A nanobody against an archaeal ubiquitin-like domain

A helical tyrosine is the lone aromatic residue in a glutamate-rich site on the target, an archaeal ubiquitin-like domain-containing protein. All structures and binding outcomes here were computed rather than measured. Numbering is sequential along each chain, not by an antibody scheme.

Target: MPFRVKVRNAESGSTVDMELEQENTVEEIIEGAAGYWEKDAGAYVIRRGKKLLRGQQTVSEAGIQNNDELELIPDPEGGFSGPPY

Starting nanobody: QVQLQESGGGLVQPGGSLRLSCAASGFTVTDYYMYWVRQAPEKGLEWVSTIDPKGRMKYYKDSVKGRFTVSRDNAKNTLYLQMNSLKPEDAAQYYCARGDTPSGNFDYRGQGTQVTVSS

In the starting model, binder Lys58 and Tyr60 made backbone hydrogen bonds with a target strand at Glu19 and Asp17. Binder Met57 and Tyr59 lay between that strand and the helix, while binder Trp47 and Pro102 met the target's tyrosine, Tyr36. Salt bridges and side-chain hydrogen bonds completed the interface. This design was the first lead, and each round was built on and compared with the current lead.

In round 1, Arg56→Phe was predicted to be unfavorable for binding. This CDR2 arginine had formed salt bridges with target Glu21 and Glu28. The variant could not be placed reliably, but an uncharged ring would presumably be a poor partner for those carboxylates.

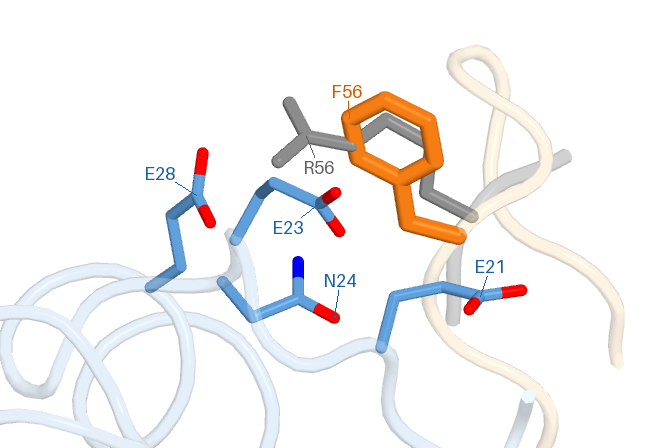
Arg56→Phe near target Glu21 and Glu28, with the old side chain gray, the new one orange and target residues blue. Here and below, any dashes link polar atoms that lie close in one sampled model; the description keeps to bonds found in a majority of the models.

In round 2, the predicted affinity of Tyr59→Phe + Thr101→Val + Ser103→Asp sank far below the current lead's, with no dependable pose. Binder Tyr59 had rested on target Val16, Met18 and Gly32. In CDR3, Thr101 had lacked a steady contact, and Ser103 had hydrogen-bonded to target Glu38. Aspartate might repel that glutamate, though the other substitutions each removed a hydroxyl and could share the blame.

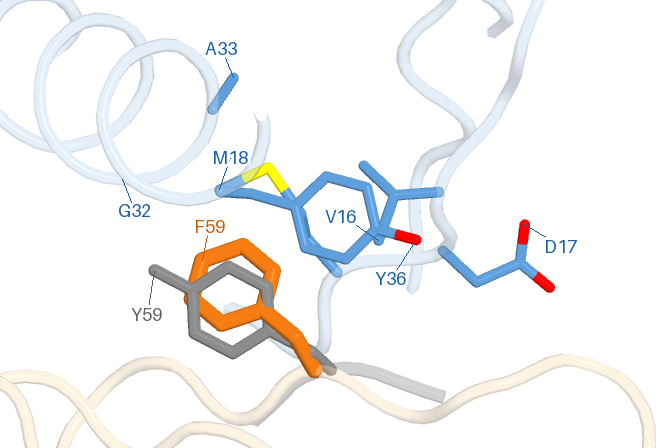
Tyr59→Phe among target Val16, Met18, Gly32 and Tyr36.

What Lys58→Ile did to modelled binding in round 3 was reduce it sharply. The CDR2 lysine had lain along target Glu19 and paired with its charge. Isoleucine retains the backbone groups needed for strand pairing, so the loss of a clear pose suggested that the side chain mattered too.

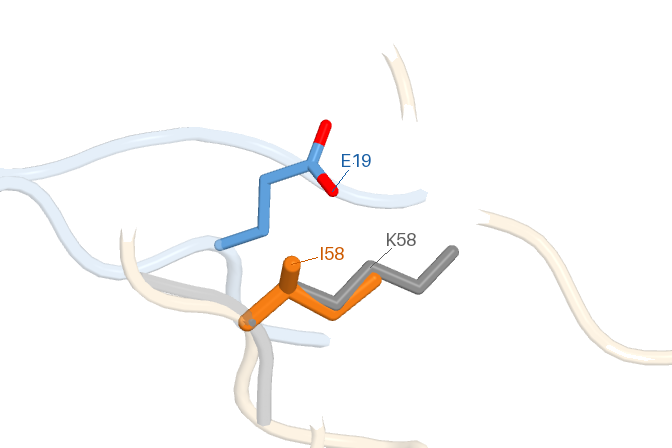
Lys58→Ile beside target Glu19.

Round 4's Ser103→Val was computed to be strongly unfavorable, and left the binder's placement uncertain. Valine has no hydroxyl to donate serine's hydrogen bond to target Glu38, and probably put a greasy branch beside a charge that prefers polar company.

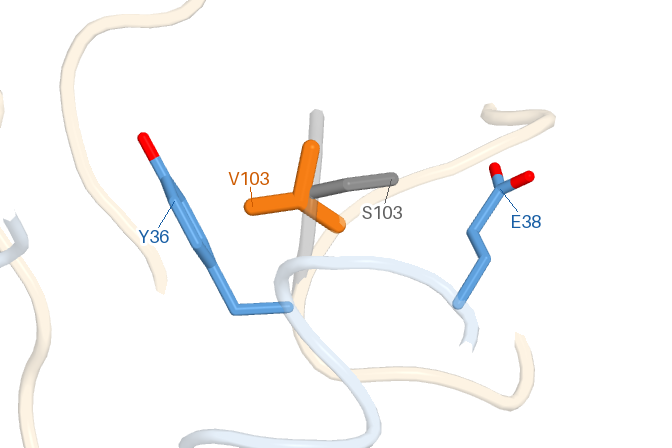
Ser103→Val beside target Tyr36 and Glu38.

With Lys58→Tyr in round 5, expected affinity fell far below that of the current lead, and no convincing pose emerged. Tyrosine can pack and donate a hydrogen bond, but cannot replace the salt bridge to target Glu19. Two quite different neutral replacements now pointed to the value of lysine's charge.

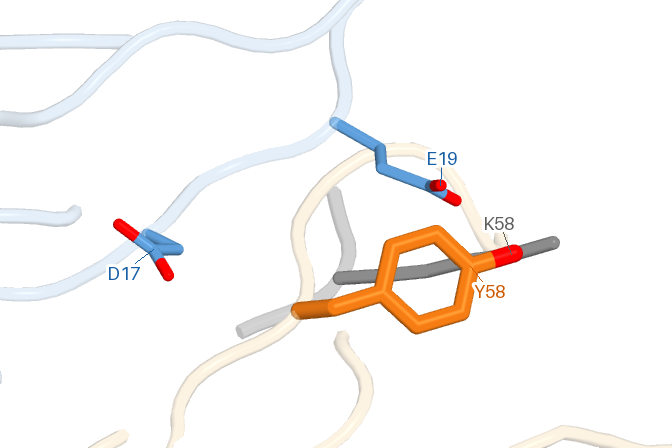
Lys58→Tyr near target Asp17 and Glu19.

The predicted effect of Arg56→Tyr + Thr101→Trp + Pro102→Leu in round 6 was to weaken binding greatly. Binder Pro102 had sat against target Gly35 and Tyr36, where added bulk at 101 and 102 could crowd the helix. The charge facing target Glu21 and Glu28 also disappeared. With several changes and no trustworthy pose, the causes could not be separated.

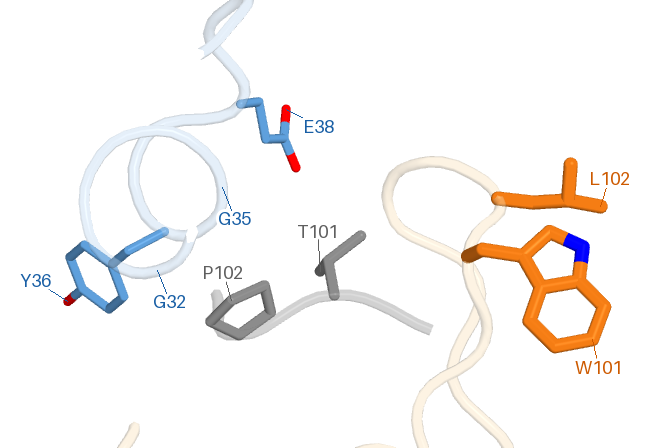
Pro102→Leu and Thr101→Trp, overlaid on the earlier design's pose, near target Gly35 and Tyr36.

In round 7, Arg56→Glu was modelled as highly unfavorable. The binder found no settled position, plausibly because an acid now faced target Glu21 and Glu28 where arginine had bridged them. Reversing the charge cost more than removing it with phenylalanine, as repulsion would imply.

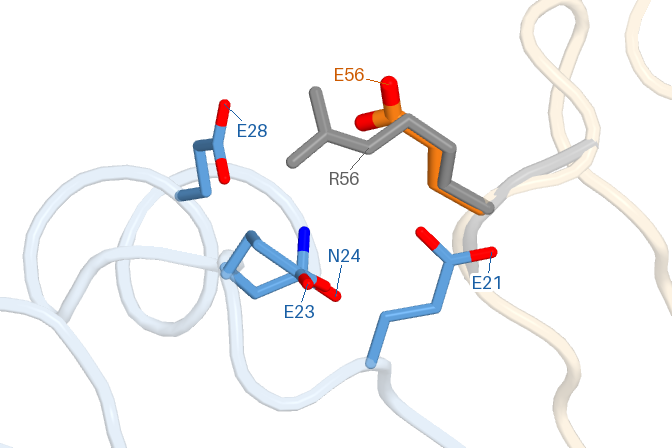
Arg56→Glu, overlaid on the earlier design's pose, near target Glu21 and Glu28.

In round 8, the computed affinity of Thr30→Ser + Met57→Ile + Ser103→Leu dropped below the current lead's. Thr30 in CDR1 had no stable contact, whereas Met57 in CDR2 had leaned on target Leu20 and Glu28. Losing Ser103's hydrogen bond to target Glu38 was a reasonable suspect, given round 4, but the pose was uncertain and no substitution was isolated.

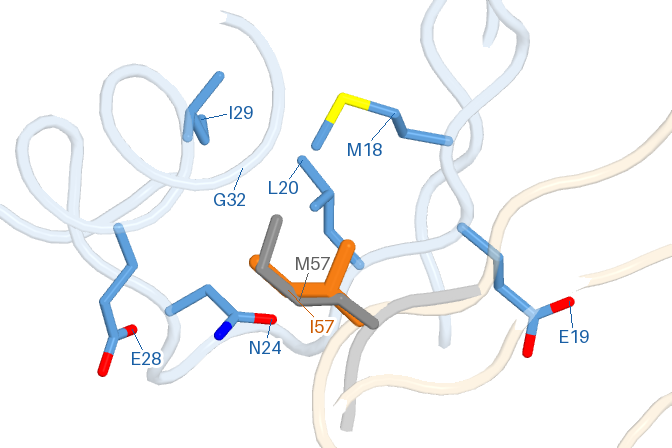
Met57→Ile near target Met18, Leu20 and Glu28.

What Gly55→Ala did to predicted binding in round 9 was improve it. The CDR2 glycine had made no lasting contact; alanine rested against target Glu28, and its backbone hydrogen-bonded to target Asn24. These gains, perhaps helped by a less flexible loop, apparently outweighed the loss of binder Arg56's salt bridge to Glu28. This variant became the current lead.

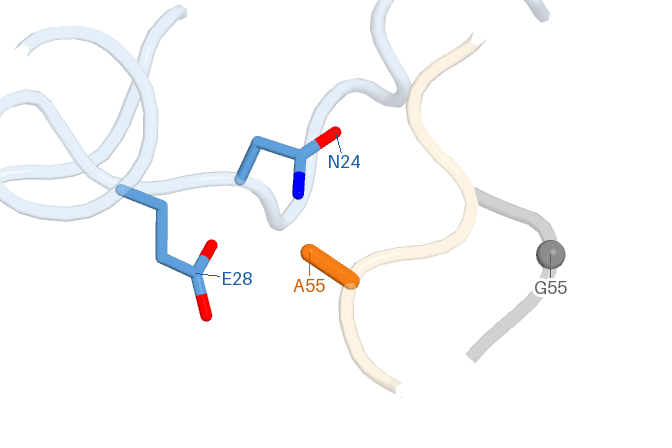
Gly55→Ala near target Asn24 and Glu28, with the old binder overlaid on the new pose.

Round 10's Thr101→Ile was predicted to be very unfavorable. The CDR3 threonine had only grazed target Gly35, and the variant had no reliable pose, so the contacts did not explain the size of the loss. Threonine may have helped shape the loop.

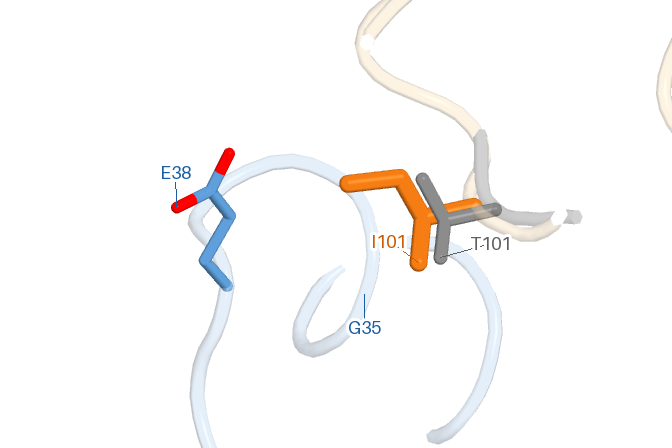
Thr101→Ile near target Gly35 and Glu38.

With Met57→Ile alone in round 11, expected affinity stayed about level with the current lead. Isoleucine kept methionine's packing against target Met18, Leu20 and Glu28 but no longer reached Asn24, and binder Ser103 lost its hydrogen bond to target Glu38. Either hydrophobic side chain seemed adequate, and the lead was unchanged.

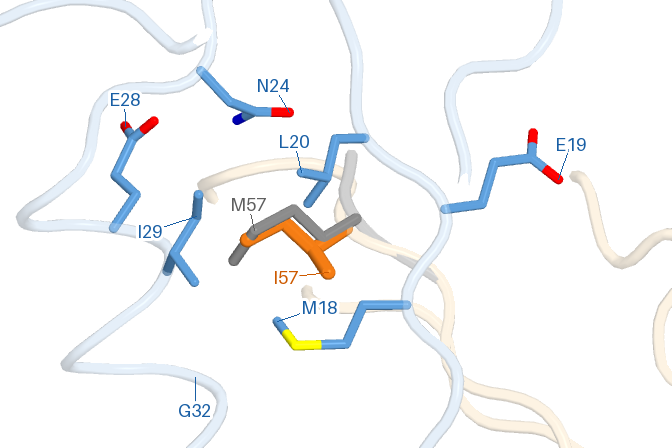
Met57→Ile among target Met18, Leu20, Asn24 and Glu28.

The modelled effect of Val29→Ile + Met57→Ile + Ser103→Asn in round 12 was to strengthen binding, and all three were carried forward. Position 29 in CDR1 made no steady contact before or after, and Ile57 packed as in round 11. Like serine, Asn103 touched target Tyr36 and hydrogen-bonded to Glu38; it stopped packing against Glu38 but added a hydrogen bond to Tyr36's backbone. The amide's longer reach was a plausible explanation, although Asn103 was never tested alone.

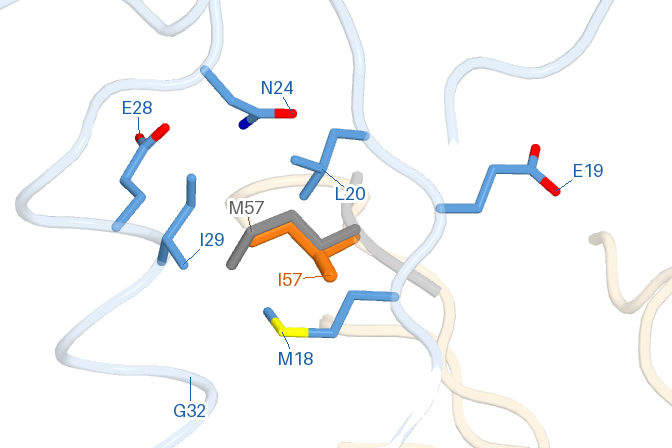
Met57→Ile beside target Met18, Leu20 and Glu28.

In round 13, Arg56→Lys was computed to be neutral for binding and was not kept. Arginine's salt bridge with target Glu21 gave way to simple packing against that residue. Alongside the phenylalanine and glutamate results, this suggested that a positive charge nearby mattered more than one particular bridge.

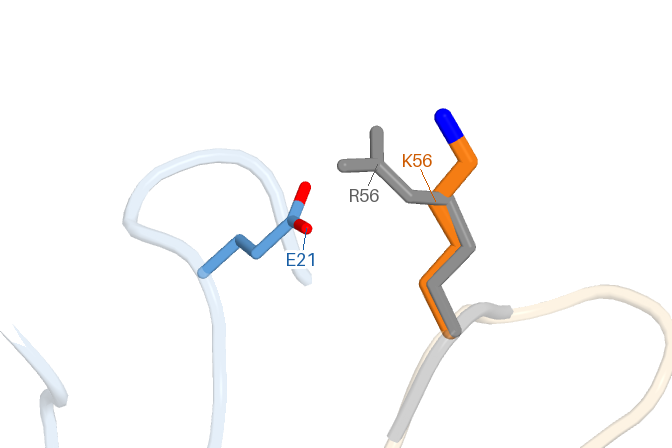
Arg56→Lys beside target Glu21.

Round 14 tried Thr101→Ile on the updated lead, and predicted affinity again sank far below it. Threonine still only brushed target Gly35, and the variant could not be positioned with confidence. The penalty thus held in both backgrounds, still unexplained by contacts.

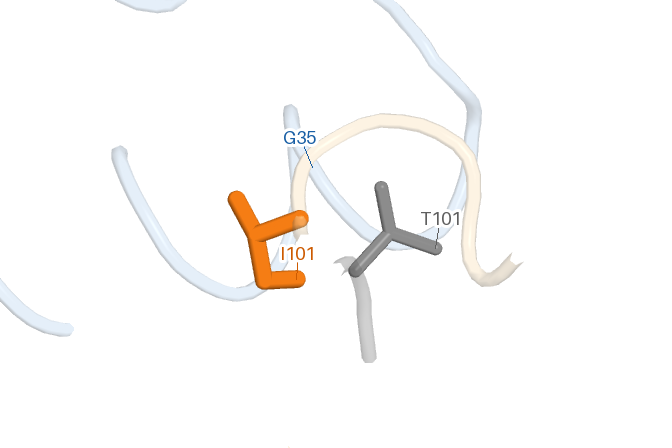
Thr101→Ile, overlaid on the earlier design's pose, near target Gly35.

What Asn105→Thr did to modelled binding in round 15 was essentially nothing. The CDR3 asparagine had hydrogen-bonded to target Glu38, which threonine scarcely reached. That bond seemed dispensable, perhaps because binder Asn103 also served Glu38. The current lead retained Asn105.

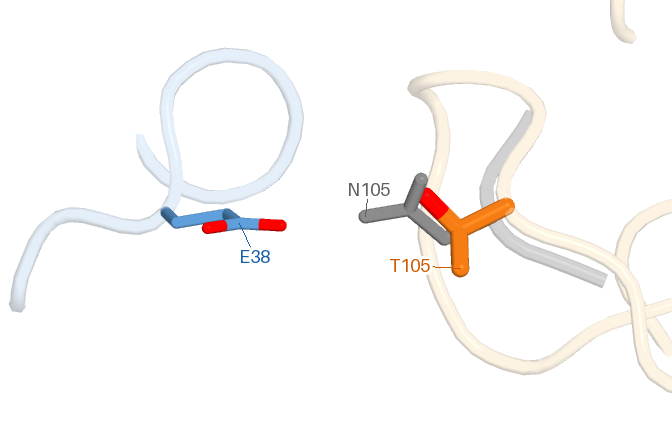
Asn105→Thr beside target Glu38.

In round 16, Pro102→Asn was predicted to be strongly unfavorable, with no clear pose. Proline had nestled against target Gly32, Gly35 and Tyr36. Glycines leave a helix surface open to close approach, which probably suited a compact, loop-stiffening ring better than a flexible polar amide.

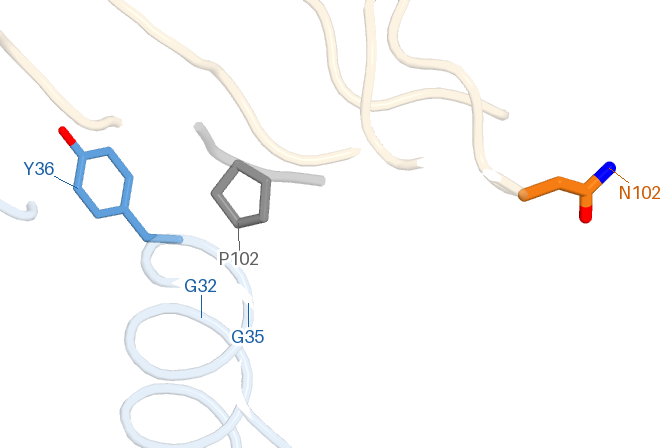
Pro102→Asn near target Gly32, Gly35 and Tyr36.

With Tyr59→Lys in round 17, computed affinity fell far beneath the current lead's. The CDR2 ring had covered the nonpolar patch of target Val16, Met18 and Gly32. No dependable pose resulted, but a slender, charged side chain would likely cover that patch poorly, however acidic its surroundings.

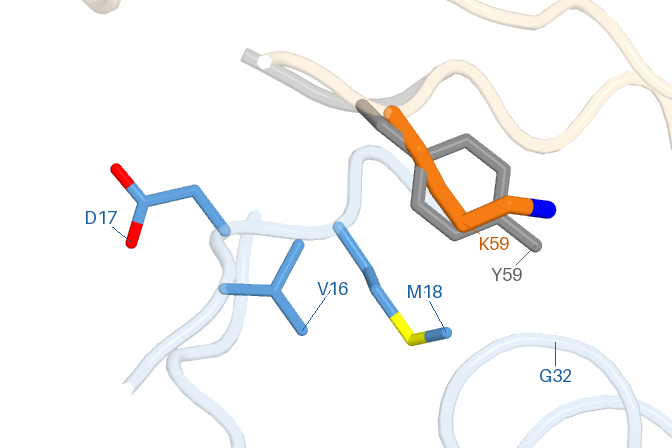
Tyr59→Lys near target Val16, Met18 and Gly32.

The expected effect of Arg56→Phe + Tyr59→Arg + Asn103→Tyr in round 18 was to reduce binding severely. The variant gave up the salt bridge to target Glu21, the ring over target Val16 and Met18, and the amide bonded to target Tyr36 and Glu38. Its placement was unresolved, and any of these losses could have contributed.

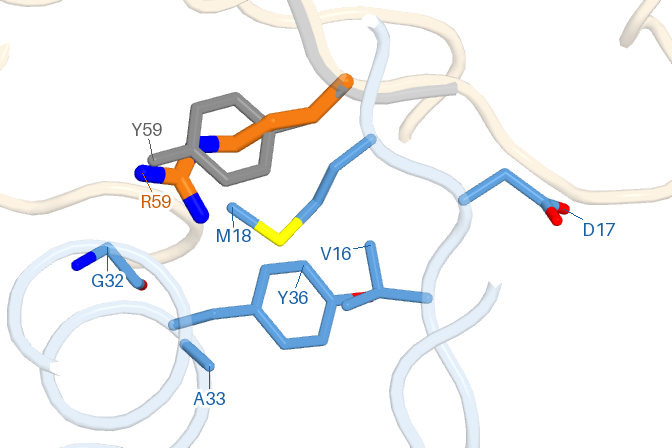
Tyr59→Arg, overlaid on the earlier design's pose, near target Val16, Met18 and Gly32.

In round 19, Ala55→Arg was predicted to be favorable for binding and entered the lead. Arginine kept the packing against target Glu28 and formed a salt bridge with target Glu31, while the backbone hydrogen bond to target Asn24 disappeared. Its long, positive side chain apparently exploited an acid on the helix beyond alanine's reach.

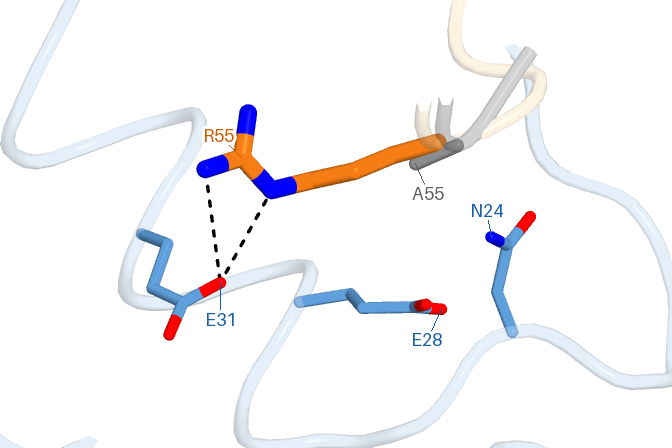
Ala55→Arg near target Asn24, Glu28 and Glu31.

The best design overall therefore carried Val29→Ile + Gly55→Arg + Met57→Ile + Ser103→Asn. It had a confidently modelled interface and was predicted to bind far better than the starting nanobody.

Final nanobody: QVQLQESGGGLVQPGGSLRLSCAASGFTITDYYMYWVRQAPEKGLEWVSTIDPKRRIKYYKDSVKGRFTVSRDNAKNTLYLQMNSLKPEDAAQYYCARGDTPNGNFDYRGQGTQVTVSS

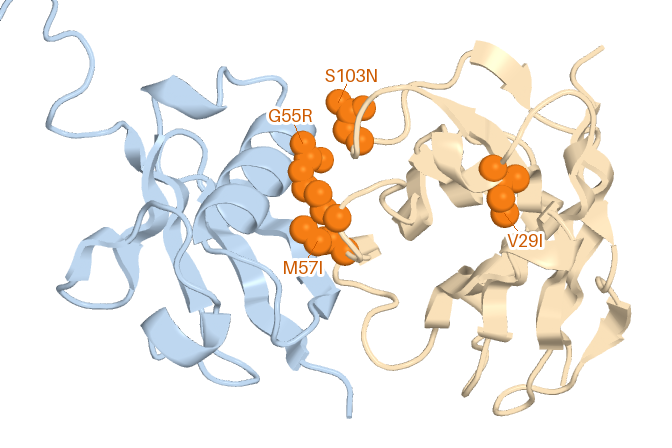
The whole final complex, with the target pale blue, the binder pale orange and side chains that differ from the start as orange spheres.

The predictions favored a binder that pairs with the target's strand, covers the nonpolar surface beside it and meets the surrounding acids with positive charge. In CDR2, that meant Arg55 facing target Glu31, arginine or lysine at 56 near target Glu21, and Lys58 against target Glu19. Between the charges, they favored methionine or isoleucine at 57 and tyrosine at 59. The framework contacts of binder Trp47, Tyr60, Asp62 and Lys65 persisted, but those positions were never varied.

In CDR3, the predictions favored threonine at 101, proline at 102 against the helix, and a small, neutral hydrogen-bond donor at 103 near target Tyr36 and Glu38, while 105 accepted asparagine or threonine. They argued against removing the positive charge at binder positions 56 or 58, putting a charge at 59, replacing the proline, or placing hydrophobic side chains at 101 or 103.